The target is a bacterial ABM domain-containing protein.

Target sequence: MYAVFRETTYAPERPIQDAPEFVEFDRLHAGRPGYRGTVVTDVGDGRHLTMTLWATADDMHAAREALGPAIGKLLGPLMTAPSVLLGTGPVVVNDLLEAAAADGDIR

Starting antibody Fv, with each chain numbered sequentially: VH: QVQLQESGPGLVAPSQSLSITCTVSGFSLTDYAVNWVRQPPGKGLEWLGMILFNDIKAYNSALKSRLSISKDNSKSQVFLKMNSLHTDDTARYYCARSLWEELNYWGQGTTLTVSS VL: DIVLTQSPASLSASVGETVTITCRASGNVDTALAWYQQKQGKSPQLLVYYASKLADGVPSRFSGSGSGTQYSLKINSLQPEDFGSYYCQHARNTPWTFGGGTKLEIK

Modelled complex:
Amino acid sequence: MYAVFRETTYAPERPIQDAPEFVEFDRLHAGRPGYRGTVVTDVGDGRHLTMTLWATADDMHAAREALGPAIGKLLGPLMTAPSVLLGTGPVVVNDLLEAAAADGDIR
Amino acid sequence: QVQLQESGPGLVAPSQSLSITCTVSGFSLTDYAVNWVRQPPGKGLEWLGMILFNDIKAYNSALKSRLSISKDNSKSQVFLKMNSLHTDDTARYYCARSLWEELNYWGQGTTLTVSS
Amino acid sequence: DIVLTQSPASLSASVGETVTITCRASGNVDTALAWYQQKQGKSPQLLVYYASKLADGVPSRFSGSGSGTQYSLKINSLQPEDFGSYYCQHARNTPWTFGGGTKLEIK
């Protein structure tokens, strides 16, 4: 499992979770092969810290290539600064799946 | 078939202004960023700045007061303007595409000579 | 601004040798580092991004490695077409910067 951490700054007037453009991007993102989840944290002043999990590094690289136009079209109008790569690497501990599996039997 | 092509005046006098055009094809300027990079004769590469798909701009800190980057999405053109030229601005000027952190497609470059 | 220091500034090597070029950053660039090759009279071409991912079409004799502030480009079994100049570039945040370059000459 492989993680990507980014900082993206969005216009603070409108929560991104309510923006149709972000909702559509999130859907396309989650549809990529090897996608394992995303956490987006609002840390103030429009700054958002994003962790995205992938099955493999190759899945992450393929998603970068495939989603490029969607980022410009959907996220671009919401952004107020260039996106910043904070880091990438193999996941060495992931307790999130353990918690999700305990709750995952919802009907 | 991603292509970038620079065009500029070639020769400019000191204290004048530079305007260079980058014409792109095979991609939309609403989807990708364009960067400007220069290379003085016999020297290394220097990043000048970029314009993102959403018109956000960033500039080289030392040159920021003299640089302006703009674009016309409908014409597939990106413009570099530099004021108050000095002979040290003599270089080959490139435009290059990025989406993320890397410059994956480059133009052929155009040479600017600043000479009195 | 983050300054990238490449070493050596120039080197001579024979076809078939293995060479390593280093890039040291004045601040942590967290794998947001790329390598470019520039042949005499040509535009730069992307070789490596995310410190270690080969760009499409780049021969496997090239490899990138490193983290934090220290990065390397290794070229195994040099070929005649590998001679030229090599530059590292960071994109941790703006402004982006290049290293001073390394000229690789045939011995």
């Amino acid at each position: 499992m492989y993680a990507v951490f980014r900082e993206t700054t969005y216009a603070p007037e409108r929560p991104i979770q309510d923006a149709p453009e972000f909702v559509e991007f999130d859907r396309l993102h989650a549809g990529r092969p090897g996608y394992r989840g995303t956490v987006v944290t609002d840390v103030g002043d429009g700054r958002h810290l994003t962790m995205t999990l992938w099955a493999t590094a190759d899945d992450m690289h393929a998603a970068r290539e495939a989603l490029g136009p969607a980022i410009g079209k959907l996220l671009g109008p919401l952004m107020t600064a260039p996106s910043v790569l904070l880091g990438t690497g193999p996941v060495v501990v992931n307790d999130l799946l353990e918690a999700a599996a305990a709750d995952g039997d919802i009907r | 078939q991603v292509q970038l092509q620079e065009s500029g005046p070639g020769l400019v006098a000191p204290s004048q202004s530079l305007s260079i055009t980058c014409t792109v094809s095979g991609f939309s300027l609403t989807d990708y960023a364009v960067n400007w990079v220069r290379q003085p004769p016999g020297k290394g590469l220097e990043w000048l700045g970029m314009i993102l798909f959403n018109d956000i701009k960033a500039y080289n800190s030392a040159l920021k007061s003299r640089l302006s980057i703009s674009k016309d999405n409908s014409k597939s053109q990106v413009f570099l303007k530099m004021n108050s030229l000095h002979t040290d601005d003599t270089a080959r000027y490139y435009c290059a595409r990025s989406l993320w952190e890397e410059l994956n497609y480059w133009g052929q470059g155009t040479t600017l000579t600043v000479s009195s | 601004d983050i300054v990238l220091t490449q070493s050596p500034a120039s080197l001579s090597a024979s076809v078939g040798e293995t060479v390593t070029i280093t890039c040291r950053a004045s601040g942590n660039v967290d794998t947001a580092l790329a390598w470019y090759q520039q042949k005499q009279g040509k535009s730069p071409q992307l070789l490596v991004y995310y410190a270690s991912k080969l760009a499409d079409g780049v021969p496997s004799r090239f490899s990138g490695s490193g983290s934090g502030t220290q990065y390397s480009l290794k070229i195994n079994s040099l070929q005649p077409e590998d001679f030229g100049s090599y530059y590292c570039q960071h994109a941790r945040n703006t402004p982006w910067t290049f290293g001073g370059g390394t000229k690789l000459e045939i011995k």

All structures and outcomes here are computed predictions, untested by experiment.

## Step 1: heavy 30 and light 32

Heavy Thr30→Tyr with light Ala32→Phe is predicted to be severely damaging. The original small residues only graze the target, Thr30 at Gly72 and Lys73, and Ala32 at Leu85. The variant cannot be placed reliably. An aromatic ring may not fit at one or both sites, but we cannot tell which.

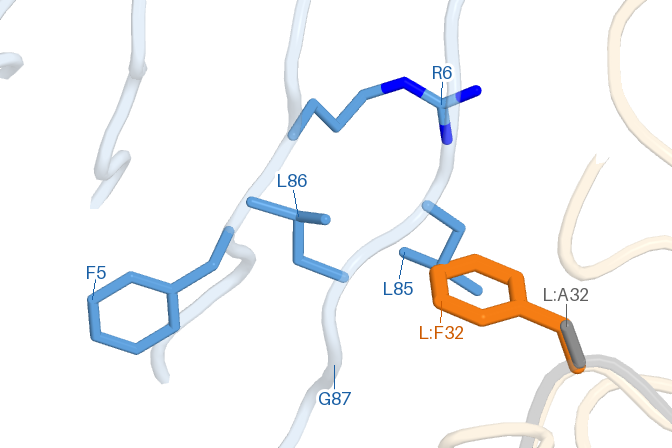
Light Ala32→Phe, overlaid on the earlier pose near target Arg6 and Leu85, with the old side chain gray, the new one orange and target residues blue. Dashes in these pictures mark polar contacts in a single prediction; a bond that most other predictions lack is treated as absent in the text.

## Step 2: light 30

Light Asp30→Gln is predicted to be tolerated, with no gain. In CDR-L1, the aspartate brushes target Leu86 and Gly87, while glutamine settles against Leu86. That closer contact seems to count for little, and the starting design remains the running best.

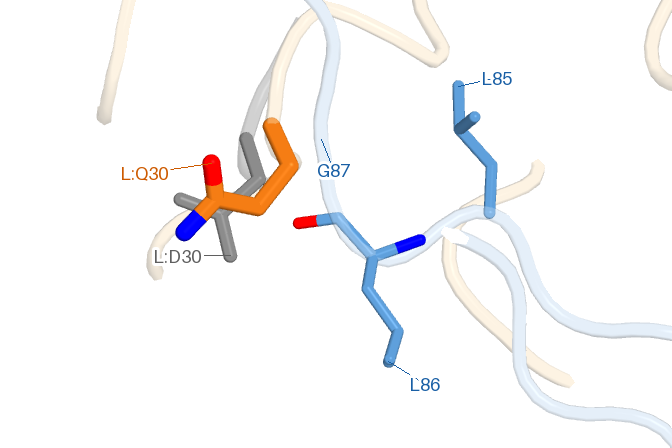
Light Asp30→Gln beside target Leu85, Leu86 and Gly87.

## Step 3: heavy 101 and 102

With heavy Glu101→Asp and Glu102→Tyr, the modelled interaction gets weaker. In CDR-H3, Glu101 forms a salt bridge with target Arg6 and lies against Leu85, while Glu102 pairs with target Arg64. Asp101 switches to Arg64, and Tyr102 hydrogen-bonds to target Glu65. Light Tyr50 also loses some packing. Leaving Arg6 without its acidic partner is a plausible cost, though the edits are not separated here.

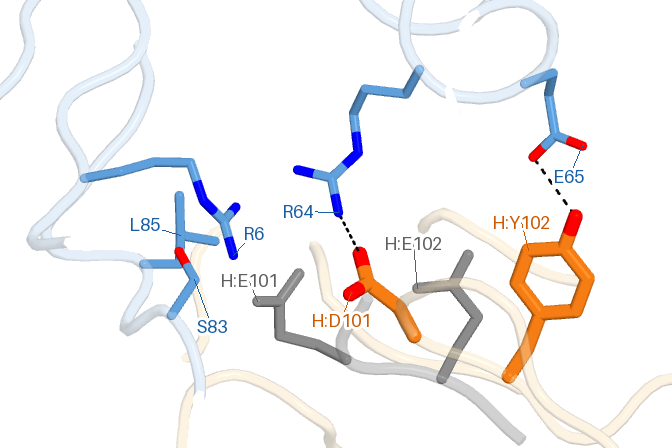
Heavy Glu101→Asp and Glu102→Tyr with target Arg6, Arg64, Glu65 and Leu85.

## Step 4: heavy 100

Heavy Trp100→Glu is predicted to weaken binding. The tryptophan rests against target Arg6, Arg64 and Ile71. Glutamate forms salt bridges with both arginines but loses Ile71. Arginine has a long aliphatic stem and a flat head that can stack on rings, so a broad indole probably serves better here than another charge.

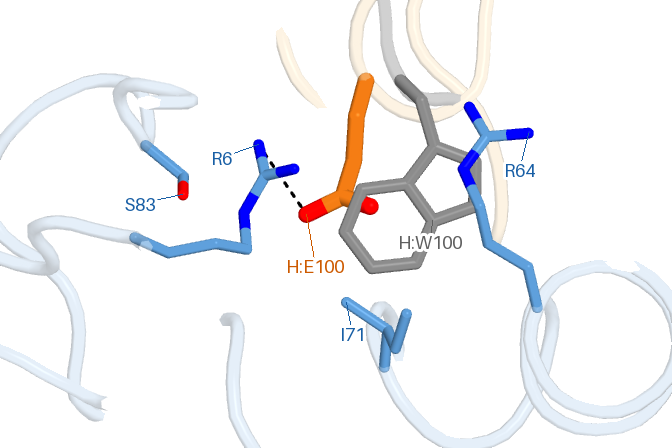
Heavy Trp100→Glu among target Arg6, Arg64 and Ile71.

## Step 5: heavy 101 and light 32

Heavy Glu101→Asn together with light Ala32→Gly is predicted to be damaging. The shorter, neutral asparagine gives up the salt bridge to target Arg6 and the packing against Leu85, while Gly32 skims Leu85 much as alanine does. CDR-L3 gains contacts with target Pro82, Val84 and Leu85, evidently too little to compensate. I suspect the lost charge, but the glycine may contribute.

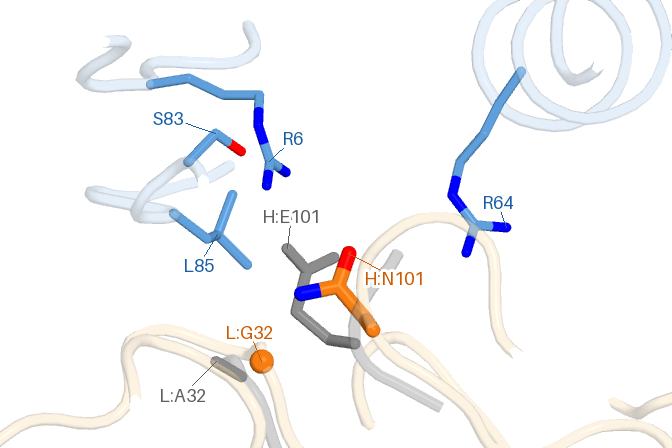
Heavy Glu101→Asn and light Ala32→Gly near target Arg6, Arg64 and Leu85.

## Step 6: light 49 and 50

The modelled interaction weakens with light Tyr49→Asp and Tyr50→Arg. Framework Tyr49 leans on target Arg64, and Tyr50 in CDR-L2 covers Met60, His61, Arg64, Leu85 and Thr88. Asp49 gains a salt bridge to Arg64. Arg50 hydrogen-bonds to His61, but loses Met60 and Thr88 and brings positive charge close to Arg64. Lost aromatic surface and repulsion may both matter.

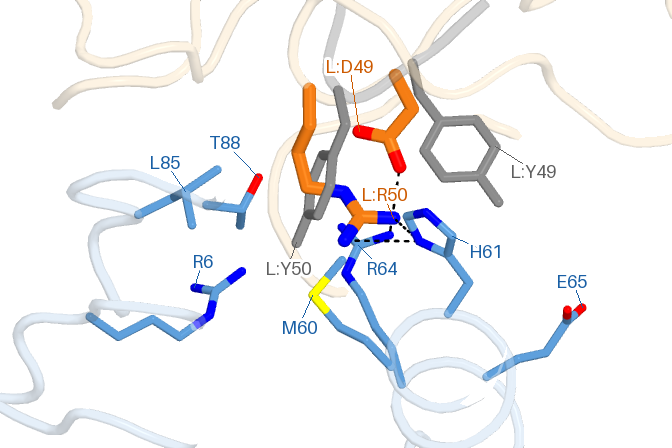
Light Tyr49→Asp and Tyr50→Arg facing target Met60, His61, Arg64, Leu85 and Thr88.

## Step 7: light 94

Light Thr94→Phe is predicted to strengthen binding and becomes the running best. The CDR-L3 threonine has no lasting contact with the target, whereas phenylalanine reaches Pro82 in a target loop. Aromatic faces sit well against proline rings, which probably outweighs the loss of heavy Asn54's hydrogen bond to the target Met79 backbone.

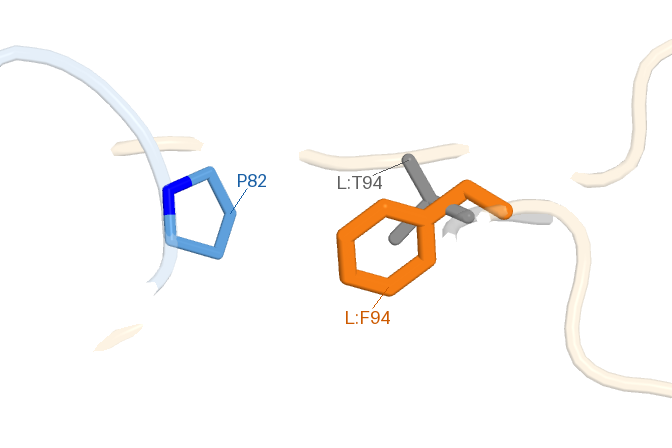
Light Thr94→Phe next to target Pro82.

## Step 8: light 30

Light Asp30→Glu leaves predicted binding about the same and is not kept. The longer acid still only grazes target Leu86 and Gly87, which offer no complementary charge. Light Arg92 picks up contact with Leu86, to no evident benefit.

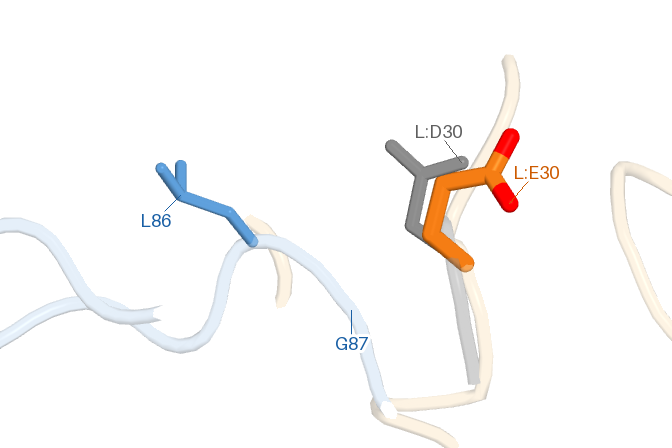
Light Asp30→Glu alongside target Leu86 and Gly87.

## Step 9: light 30

Light Asp30→Asn is predicted to be neutral, so the running best stands. Where aspartate makes only glancing contact, the amide hydrogen-bonds to the backbone of target Leu86. Meanwhile light Tyr50 loses a hydrogen bond it makes to target Arg6 in the running best, and the two changes may cancel.

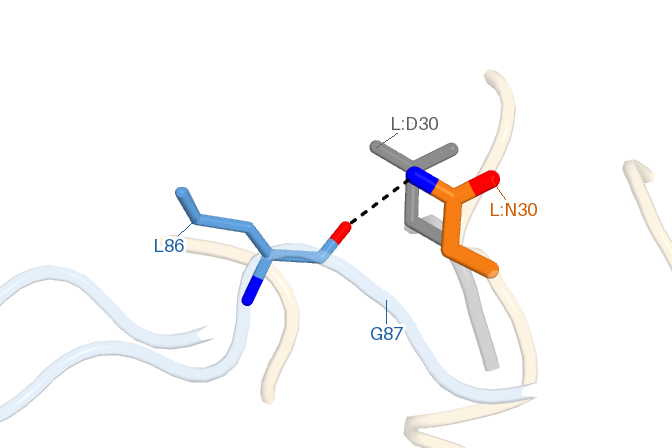
Light Asp30→Asn by target Leu86 and Gly87.

## Step 10: heavy 101

Heavy Glu101→Leu is predicted to weaken binding drastically. No convincing arrangement of the complex emerges. Leucine might suit target Leu85, but it cannot replace the salt bridge to Arg6, so hydrophobic bulk alone appears insufficient here.

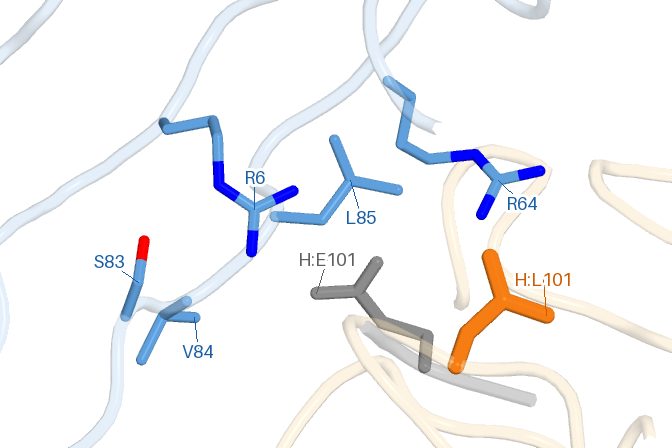
Heavy Glu101→Leu with target Arg6, Arg64 and Leu85.

## Step 11: heavy 102 and light 30

With heavy Glu102→Gly and light Asp30→Glu, the modelled interaction gets far weaker. Again the antibody has no dependable placement. The light-chain edit is tolerated alone in step 8, which points to the glycine. It removes the side chain that pairs with target Arg64 and may also loosen CDR-H3.

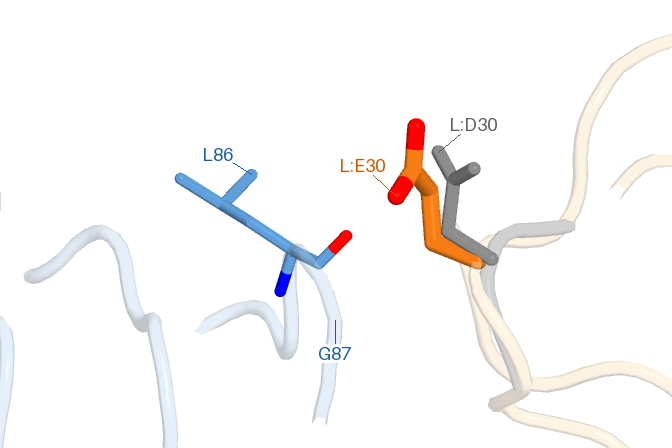
Light Asp30→Glu, overlaid on the earlier pose near target Leu86 and Gly87.

## Step 12: heavy 31 and light 32

Heavy Asp31→Asn with light Ala32→Val is predicted to be tolerated, without displacing the running best. In CDR-H1, asparagine touches target Pro69 just as aspartate does, suggesting that this contact needs no charge. Valine sits more snugly on target Leu85 than alanine, so a modest increase in size seems to fit.

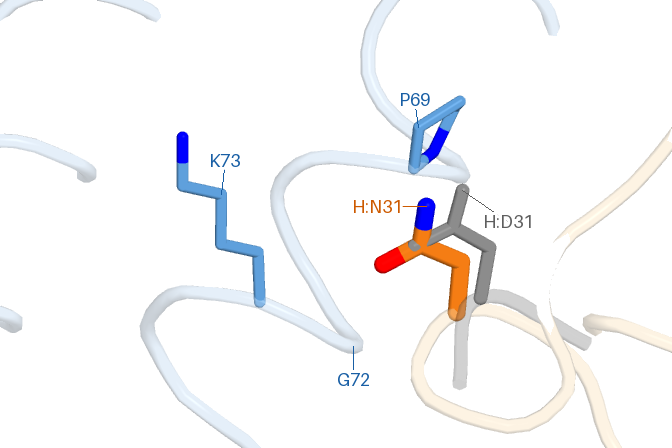
Heavy Asp31→Asn near target Pro69, Gly72 and Lys73.

## Step 13: light 56

The modelled interaction is essentially unchanged by light Asp56→Asn, and the edit is dropped. The CDR-L2 aspartate lies near the like charge of target Glu65, while asparagine makes no consistent contact. Any repulsion relieved is presumably mild, perhaps screened by solvent.

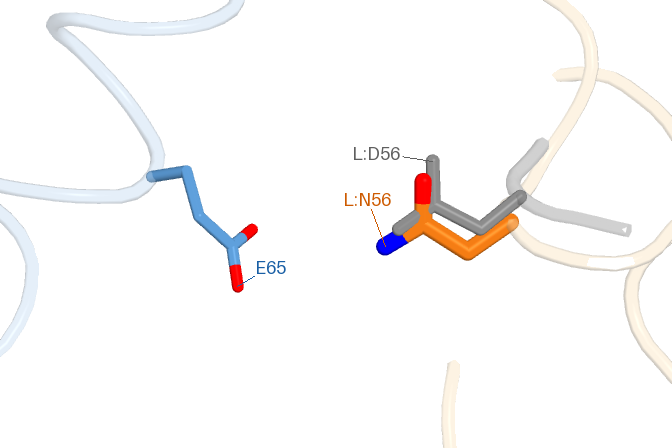
Light Asp56→Asn opposite target Glu65.

## Step 14: light 31

Light Thr31→Ser is predicted to make little difference and is not carried forward. The CDR-L1 threonine brushes target Leu85, Gly87 and Thr88, and serine still brushes Leu85 and Thr88. The methyl group apparently contributes little.

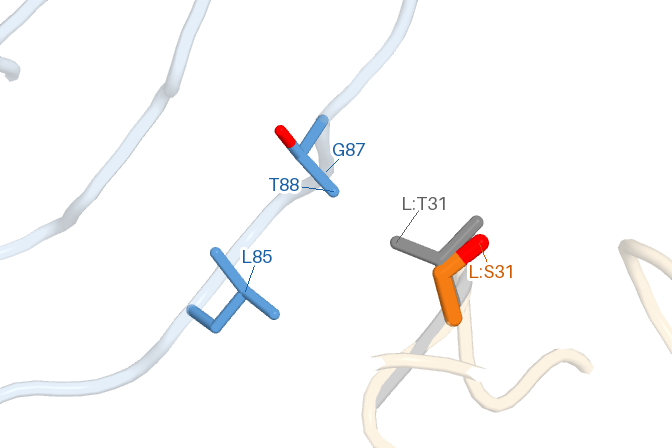
Light Thr31→Ser beside target Leu85, Gly87 and Thr88.

## Step 15: heavy 101

On its own, heavy Glu101→Asp is predicted to be damaging. Aspartate keeps the salt bridge to target Arg6 but no longer lies against Leu85. Taken with the asparagine and leucine variants, this suggests that the position needs both glutamate's charge and its length. It also means that Tyr102 need not be the cause of the decline in step 3.

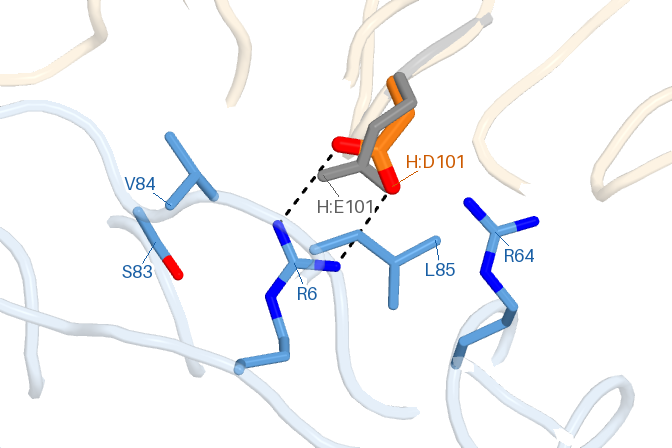
Heavy Glu101→Asp near target Arg6, Arg64 and Leu85.

## Step 16: heavy 58

Heavy Ala58→Leu is predicted to be advantageous and joins light Phe94 in the running best. The CDR-H2 alanine falls short of the target, while leucine reaches Pro82, taking over that contact from heavy Ile56. Heavy Asn54 regains its hydrogen bond to the target Met79 backbone, and heavy Glu101 now pairs with Arg64 as well as Arg6. Better nonpolar coverage of the proline may help seat the whole heavy chain.

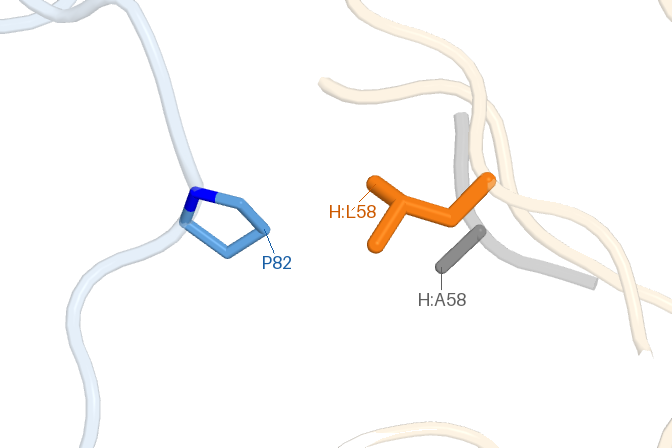
Heavy Ala58→Leu next to target Pro82.

## Step 17: light 30 and 50

With light Asp30→Gly and Tyr50→Trp, the modelled interaction gets stronger, and both edits are kept. Trp50 gives up tyrosine's hydrogen bonds to target Arg6 and Arg64, but retains its packing partners and extends to Val4. Gly30 leaves the target altogether, while neighbouring light Thr31 gains a hydrogen bond to the target Thr88 backbone. The larger ring may cover the surface better, and glycine may let CDR-L1 adjust, but neither edit is tested alone.

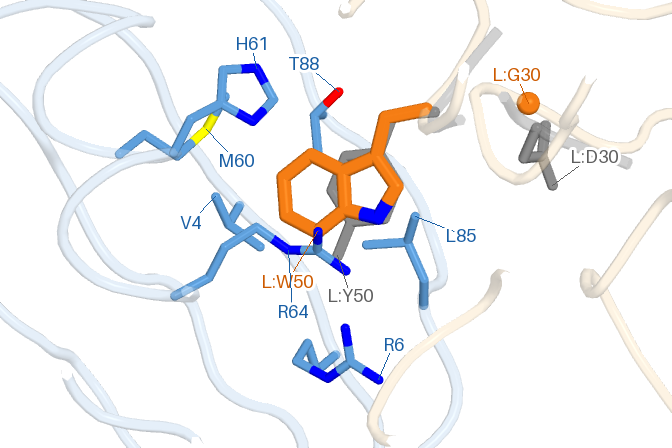
Light Tyr50→Trp and Asp30→Gly with target Val4, Met60, His61, Arg64, Leu85 and Thr88.

## The final design

The best design overall carries heavy Ala58→Leu and light Asp30→Gly, Tyr50→Trp and Thr94→Phe. It is predicted to bind much more strongly than the starting design, with a confidently modelled interface.

Final sequence: VH: QVQLQESGPGLVAPSQSLSITCTVSGFSLTDYAVNWVRQPPGKGLEWLGMILFNDIKLYNSALKSRLSISKDNSKSQVFLKMNSLHTDDTARYYCARSLWEELNYWGQGTTLTVSS VL: DIVLTQSPASLSASVGETVTITCRASGNVGTALAWYQQKQGKSPQLLVYWASKLADGVPSRFSGSGSGTQYSLKINSLQPEDFGSYYCQHARNFPWTFGGGTKLEIK

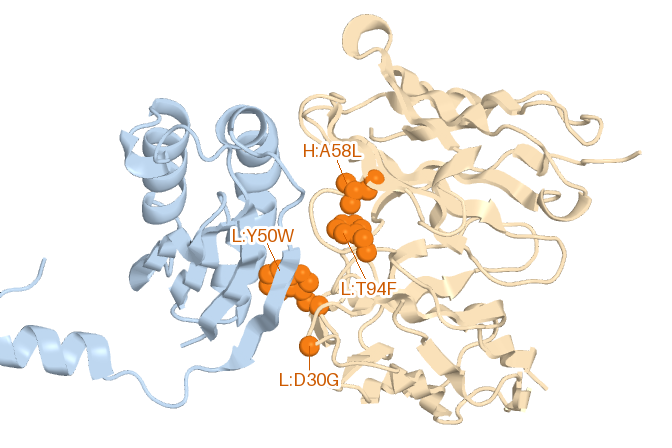
The whole final complex, with the target pale blue, the binder pale orange and side chains that differ from the start as orange spheres.

## What this target wants

The predictions favor a mix of acids and aromatics around target Arg6 and Arg64: glutamates at heavy 101 and 102, tryptophan at heavy 100, and light Tyr49 and Trp50, the last spanning the target's helix and strands.

They also favor nonpolar side chains long enough to reach target Pro82. Light Phe94 and heavy Leu58 each improve predicted binding there, alongside heavy Leu52. Heavy Phe53 and Asn54 engage the nearby stretch around target Gly76 and Met79, though neither is varied. Light 30, 31 and 56 tolerate the polar substitutions tried but gain nothing from them.

The predictions argue against shortening or neutralizing heavy Glu101, stripping away heavy Glu102's side chain, or introducing large rings at heavy 30 and light 32 together. They also disfavor trading the aromatics around target Arg64 for charged residues, even when new salt bridges form.